A proline in a loop of Proteasome assembly chaperone 2 lay at the heart of the binding site, touched by both helices of the starting minibinder. All structures and outcomes described here were predicted by computation, and none was measured in an experiment.

Target sequence: MFVPCGESVPDLTNFTLLMPAVSVGNVGQLAIDLIISTLNMCKIGYFYTDCLVPMVGNNPYATEEENSNELSINTEVYSLPSKKLVVLQLRSIFIKYKSKSFCEKLLAWVESSGCARIIVLSSSHSYHRNDAQLRSTPFRYLLTPCLQKSVQNKIKSLNWLEMEKSRCIPEMSDSEFCIRIPGGGITKTLYDESCSKEIQMAVLLKFVSEGDNIPDAVSLVEYLNEWLQIIKPCNDGPMASALPWKIPSSWRLLFGSGLPPALF

Starting binder: EILENPRWQLDIRDDGTLSAYRRPEPNGPPNPNERGPQKGPEGKPMTREEFEALSPEEQRLLFELLWQVIQYLRERARQ

Modelled complex:
Amino acid sequence: MFVPCGESVPDLTNFTLLMPAVSVGNVGQLAIDLIISTLNMCKIGYFYTDCLVPMVGNNPYATEEENSNELSINTEVYSLPSKKLVVLQLRSIFIKYKSKSFCEKLLAWVESSGCARIIVLSSSHSYHRNDAQLRSTPFRYLLTPCLQKSVQNKIKSLNWLEMEKSRCIPEMSDSEFCIRIPGGGITKTLYDESCSKEIQMAVLLKFVSEGDNIPDAVSLVEYLNEWLQIIKPCNDGPMASALPWKIPSSWRLLFGSGLPPALF
Amino acid sequence: EILENPRWQLDIRDDGTLSAYRRPEPNGPPNPNERGPQKGPEGKPMTREEFEALSPEEQRLLFELLWQVIQYLRERARQ
Repeated sequence: MFVPCGESVPDLTNFTLLMPAVSVGNVGQLAIDLIISTLNMCKIGYFYTDCLVPMVGNNPYATEEENSNELSINTEVYSLPSKKLVVLQLRSIFIKYKSKSFCEKLLAWVESSGCARIIVLSSSHSYHRNDAQLRSTPFRYLLTPCLQKSVQNKIKSLNWLEMEKSRCIPEMSDSEFCIRIPGGGITKTLYDESCSKEIQMAVLLKFVSEGDNIPDAVSLVEYLNEWLQIIKPCNDGPMASALPWKIPSSWRLLFGSGLPPALF
Repeated sequence: EILENPRWQLDIRDDGTLSAYRRPEPNGPPNPNERGPQKGPEGKPMTREEFEALSPEEQRLLFELLWQVIQYLRERARQ
């Protein structure tokens, strides 16, 4: 599964793992690219797995001076030890019937590597929201019970809304409610497995429509930063309190040369 | 470029995605999977349905090529 860049497996004891859910709009994938680029994180390895469609591409963080010809693959791991942060990027979709197997192998790696917690950056279809969800911000969180014990006071101070439960069968009685995340990729599966294994996991999720989802990804990283404060606001520029984004070069390719000005 | 599988050719698209296709035999019929550019008009990655339509042998070869790319990248990082 994990294949290190160096000779030895890095020590990830007490690190926080960030990862996408491979969900609607690729919001988590875009968010992870933004985090890697903005924090100048260093690649530490790869996941070699038969659970995702294989993919090779160009370096999404290349500059004119650096690594313009370097290859990247669909499953890469980056770290920033000064912040106890590790990220997994997933750039391709799951093979039919392989997502549960991936979640099981991923959680085994989380346990063996010593990671303290997982934060999944996710999304769901906005057109499936109920009336309560429509009347509020398009952001939700979930915590596994074991993580809730340690972070509940911090989360309360952020005034975030917890993901609502909905009926499993709409025509049936009100006695059965569950969490539904349409278009959420592996979010539900990974959350349920983490609960079962008593693994500290959080979900940060935006309700989105497919389209230009870069603004959704920026917003999701801003919510993450309210909690983790891994990106310091700019105090030296004309845009006080703005986050000093370093835009991944791959985002220019998504729009050609016409990236939205609000992101610069 | 870095792959030495004689039956497969990898192309890197402008958007950074990879397309893979079976190299035609020198004297064989035209590649039946070729629909114009193998990279696709937009350089899109292979869909799950396209991947799952490949034979098991073709799927295995794509994973073997991915492994070769991983080992290539590891060697470059050590140099």

## Variant 1

Changing E to Q at position 52, W to F at 67 and R to L at 74 was computed to be strongly negative for binding, and the starting binder remained the working design. Binder E52 and R74 had hydrogen-bonded to the backbone of target K96 and P4, respectively, while binder W67 lay against target V3 and Y48. The variant could not be placed reliably, so its contacts were unknown.

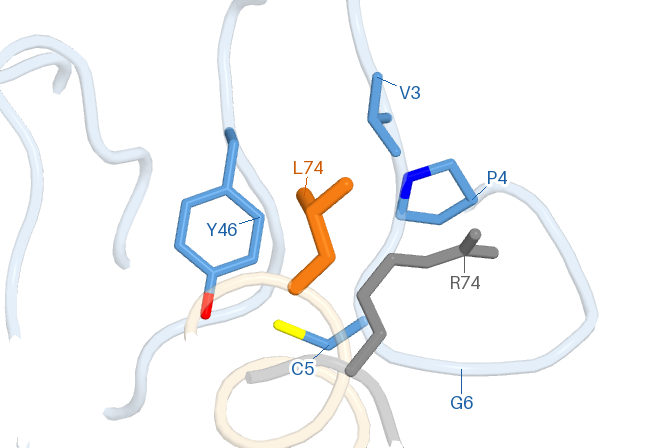
R to L at position 74, overlaid on the earlier pose near target V3 and P4, with the old side chain gray, the new orange and target residues blue. Only one of the repeated predictions is pictured each time, with dashes for its possible hydrogen bonds; a bond that most other predictions lack is treated as absent in the text.

## Variant 2

Calculations indicated that D to W at position 15 favored complex formation, and the change was kept. The aspartate in this loop had made no lasting contact. In a shifted pose, the tryptophan covered target M55 through N58, P60, I73 and R91, and hydrogen-bonded to target N58 and S72. The added buried surface probably helped.

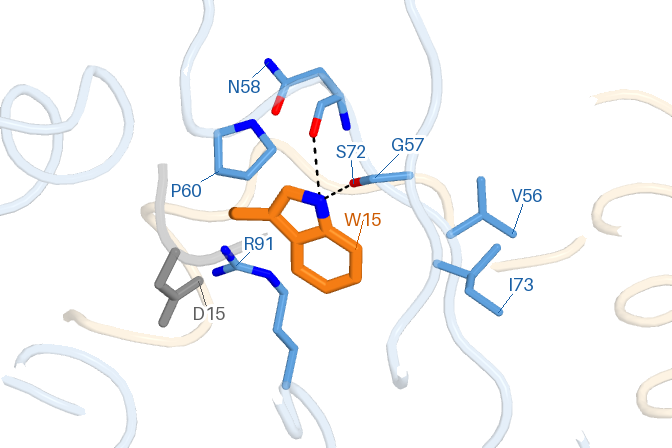
D to W at position 15 near target V56, N58 and S72, with the old binder overlaid on the new pose.

## Variant 3

After S to V at position 19, R to E at 48 and F to L at 63, the predicted interface was much less stable, and the changes were discarded. Binder strand residue 19 lost its hydrogen bond to target Q29. In the helices, binder residue 48 moved from target I93 to K96, and binder residue 63 no longer reached target I95. Any of these could have contributed.

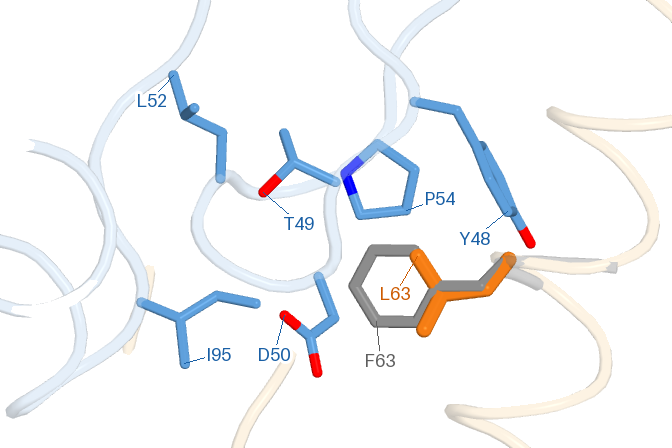
F to L at position 63 near target Y48, P54 and I95.

## Variant 4

With W to D at position 15, R to F at 35 and W to L at 67, predicted engagement faded, so the working design stood. Binder loop residue F35 took over part of the tryptophan's patch, including target M55 and V56, but the hydrogen bonds were not replaced. Binder L67 held target Y48 and lost V3.

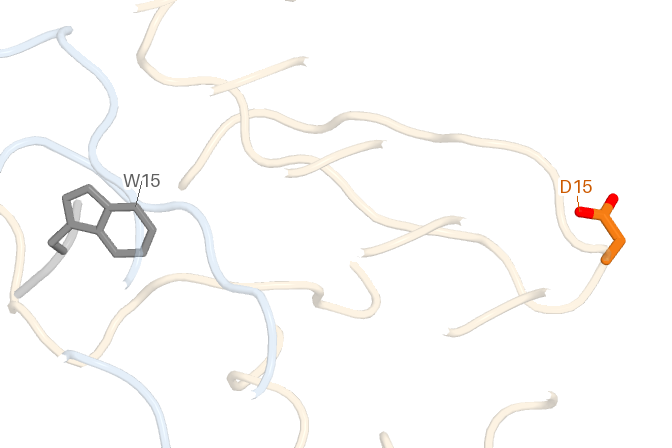
W to D at position 15, with the old binder overlaid on the new pose and no target residue close enough to draw.

## Variant 5

The computed effect of P to F at position 37, F to H at 63 and L to I at 73 was positive for binding, and all three were carried forward. Binder F37 gave a previously unengaged loop position a nonpolar face against target P54, M55 and V56. Binder H63 gave up target I95, and binder I73 gave up target Y46. As the pose shifted, binder L62 met target P54 and binder Y72 met target L71. No single change could be credited.

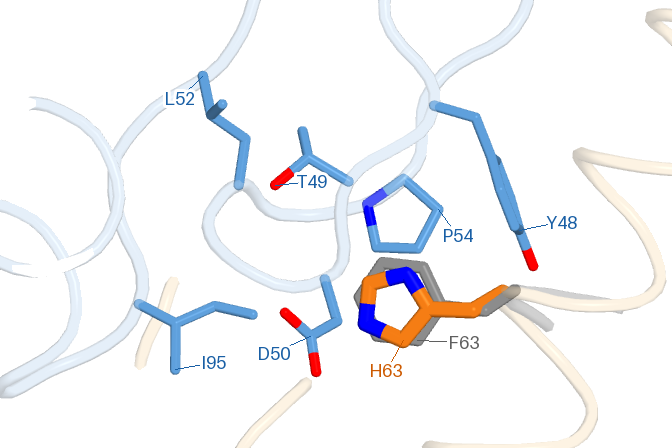
F to H at position 63 near target Y48, D50 and P54.

## Variant 6

On its own, W to D at position 15 strongly disfavored complex formation in the calculations and was not kept. By now binder W15 only grazed target N58, N69 and L71, and the aspartate grazed just N58. Binder L62 also left target P54, but these small differences hardly explained so large a decline.

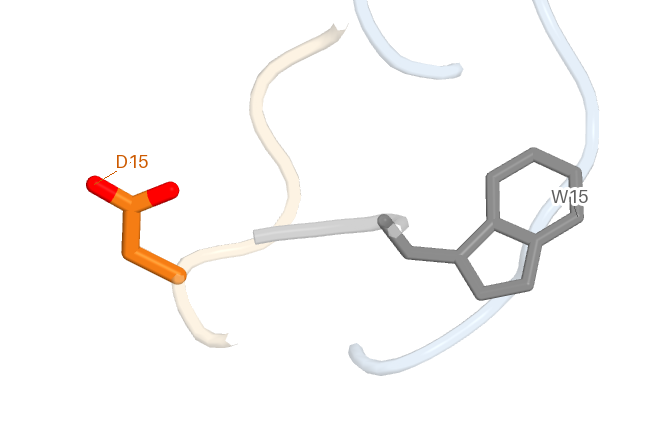
W to D at position 15, the old binder superimposed on the new pose, with no target residue in drawing range.

## Variant 7

The modelled interface after P to Y at position 45, T to M at 47 and H to M at 63 was far less stable, and the variant was dropped. Binder M63 preserved the histidine's contacts, but binder loop residue 45 lost target M55. Binder F37 also left target V56 and binder L62 left target P54. Renewed packing by binder W15 apparently did not compensate.

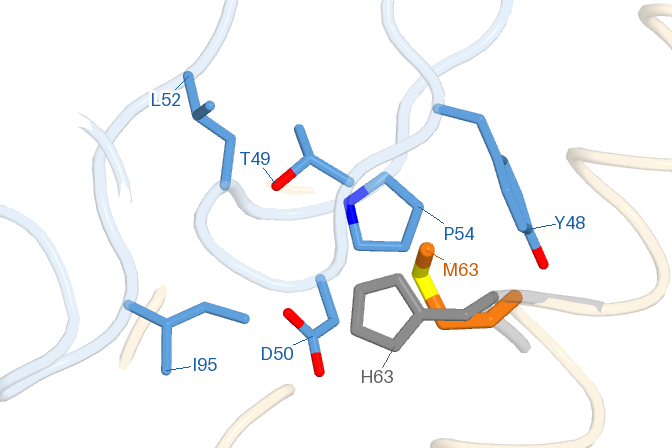
H to M at position 63 near target Y48, D50 and P54.

## Variant 8

Engagement was predicted to weaken with K to H at position 39, P to V at 45 and H to Y at 63, so none was retained. Binder Y63 added hydrogen bonds to the backbone of target D50 and L52. However, binder residue 39 lost target G57 and N58, and binder residue 45 lost target M55, losses that may have outweighed the new bonds.

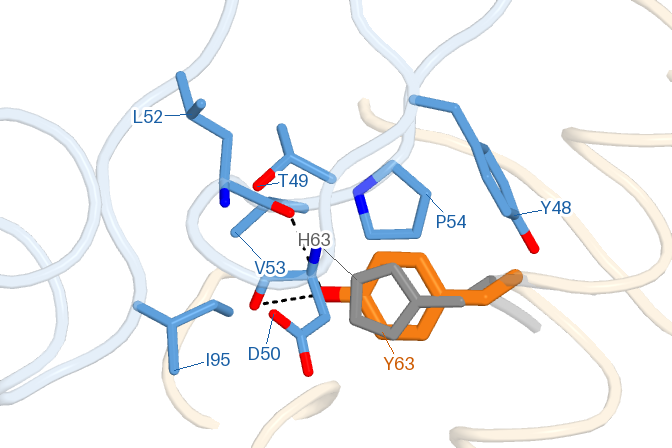
H to Y at position 63 near target D50, L52 and P54.

## Variant 9

Changing Q to L at position 38, R to Q at 48 and H to F at 63 was strongly negative for computed binding, and the working design stayed. Binder F63 regained target I95, but binder Q48 lacked the arginine's hydrogen bond to the backbone of target F94, and binder L38 made no stable contact. Binder F37 also slipped off target M55 and V56, suggesting a poorer fit along that stretch.

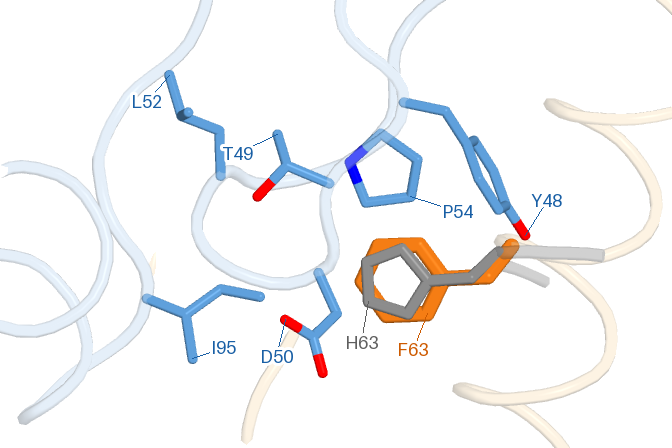
H to F at position 63 near target D50, P54 and I95.

## Variant 10

Calculations indicated that W to D at position 15, L to Q at 66 and W to L at 67 greatly disfavored the complex, and they were set aside. No dependable pose emerged. Binder L66 had rested on target P54 and I73, a nonpolar surface likely ill suited to an amide, although the two lost tryptophans could also have been responsible.

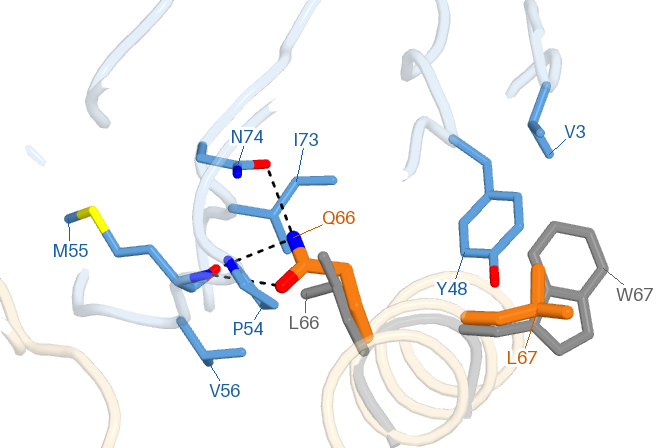
L to Q at position 66 and W to L at 67 near target V3, Y48, P54 and I73.

## Variant 11

After K to Q at position 39, R to A at 48 and R to L at 74, the predicted interface was about as stable as before, and the working design was unchanged. Both arginines' hydrogen bonds to the target backbone disappeared. In possible compensation, binder Q39 bonded to the backbone of target N58, binder L74 touched target C5, and binder M46 reached target V53.

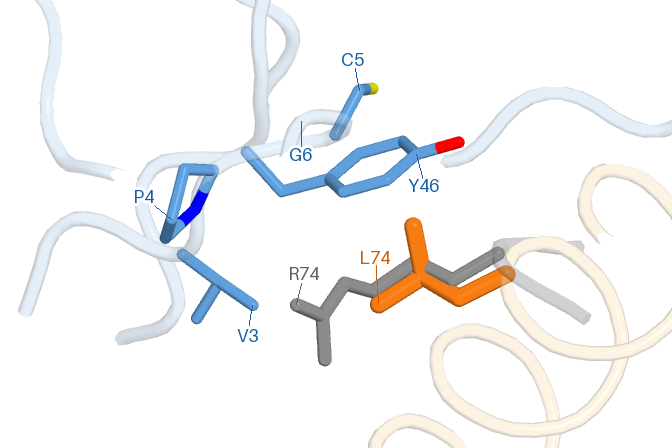
R to L at position 74 near target V3, P4 and C5.

## Variant 12

With W to D at position 15, F to Y at 51 and I to M at 73, expected engagement declined, and the variant was rejected. Binder Y51 kept the phenylalanine's contacts, and binder M73 added target Y46 and I73, whereas binder D15 had no lasting partner. Losing the tryptophan was a plausible cause, given variant 6.

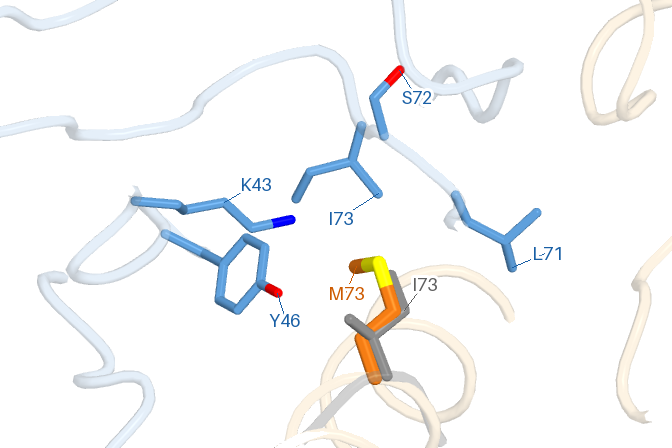
I to M at position 73 near target Y46, L71 and I73.

## Variant 13

The computed effect of W to H at position 15, Q to V at 38 and R to W at 74 was negative for binding, and none was adopted. Binder W74 lay on target Y46, Y48 and I73 instead of V3 and P4, binder V38 met target F264, and binder H15 only brushed the surface. The different pose suggested that the original arrangement accommodated this combination poorly.

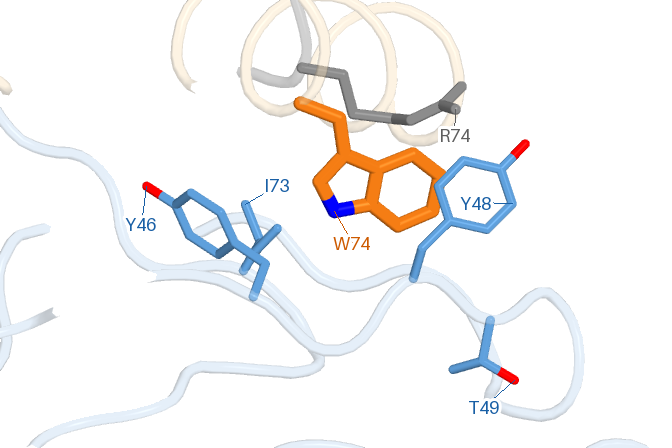
R to W at position 74 near target Y46, Y48 and I73, with the old binder overlaid on the new pose.

## Variant 14

In the calculations, E to M at position 1, W to D at 15 and K to S at 39 favored complex formation, and this became the working design. Binder M1 made no stable contact, and binder D15 only skimmed target N69. Binder S39 exchanged the lysine's packing for a hydrogen bond to target N58, which also bonded to the backbone of binder G16, while binder M46 gained target V53. These contacts may have made the tryptophan dispensable.

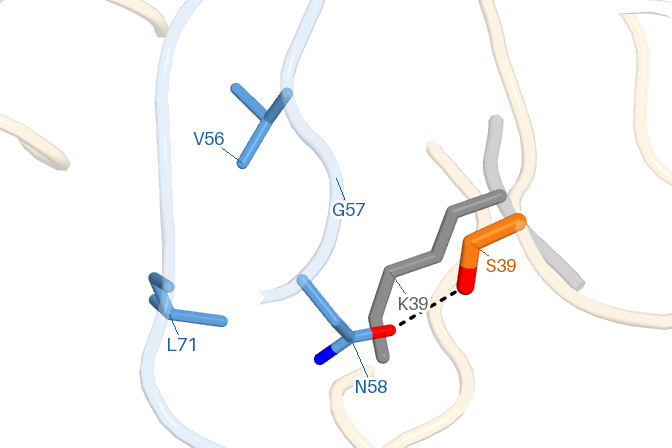
K to S at position 39 near target G57 and N58.

## Variant 15

The modelled interface after L to H at position 62 was less stable, so leucine stayed. Both side chains reached target P54 from the second helix, but the more polar histidine probably suited the proline ring less well. Binder M46 also lost target V53.

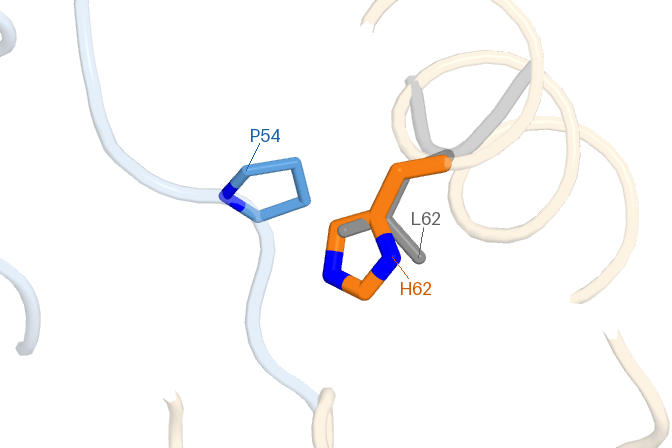
L to H at position 62 beside target P54.

## Variant 16

Predicted engagement fell with F to L at position 51, and phenylalanine was retained. From the first helix, its ring had spanned target V53, P54 and I95. The smaller leucine missed P54, suggesting that reach mattered as well as hydrophobicity.

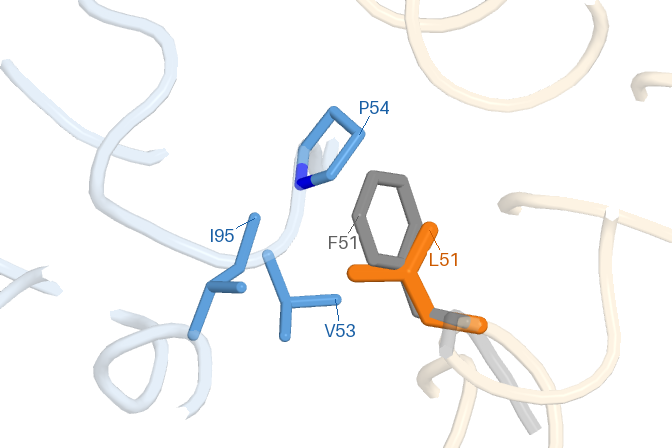
F to L at position 51 near target V53, P54 and I95.

## Variant 17

Changing M to E at position 1, N to E at 31 and W to E at 67 was computed to be strongly negative for binding, and all were discarded. The first two positions had no stable target contact before or after. Binder E67 hydrogen-bonded to target Y48 but lost V3. Replacing a broad ring with a charge on this largely nonpolar patch was a likely, though not isolated, cause.

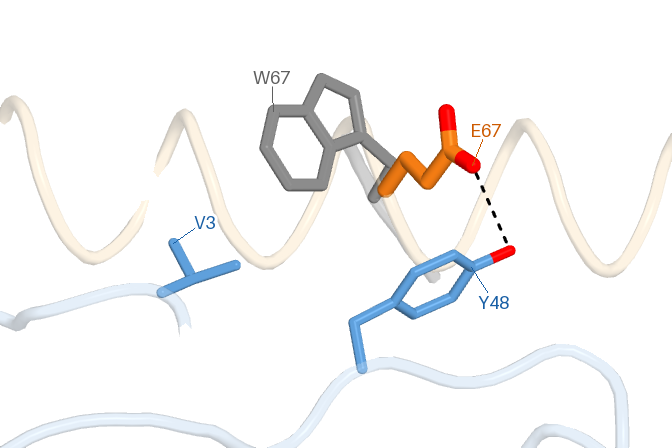
W to E at position 67 near target V3 and Y48.

## What the predictions favored

Variant 14 was the best design overall, with a confidently modelled interface and far better predicted binding than the start. It carried E to M at position 1, P to F at 37, K to S at 39, F to H at 63 and L to I at 73.

Final binder: MILENPRWQLDIRDDGTLSAYRRPEPNGPPNPNERGFQSGPEGKPMTREEFEALSPEEQRLLHELLWQVIQYIRERARQ

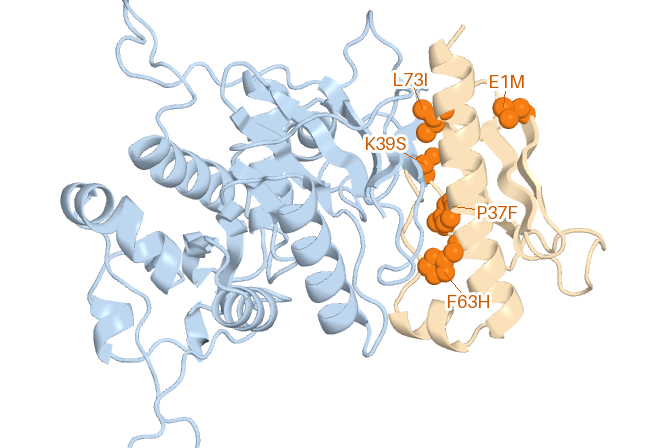
The final complex, with the target pale blue, the binder pale orange and side chains differing from the start as orange spheres.

The predictions favored nonpolar cover over target V53 through V56, supplied by aromatic rings at binder positions 37 and 51, leucines at 62 and 66, and proline at 45. Binder W67 and I70 extended that cover around target Y48, and binder I12, Y72 and I73 gathered on target L71. Polar contacts complemented this core, with binder S39 and G16 bonding to target N58, and binder H63 lying against target D50 while its backbone bonded to target Y48.

Tryptophan at binder position 15 helped in some contexts but was absent from the best design, and the arginines at 48 and 74 were replaceable in one combination. The predictions argued most directly against histidine at binder position 62 and leucine at 51. Less directly, because other changes came with them, they argued against a polar residue at 66, a smaller or charged one at 67, and loss of the proline at 45.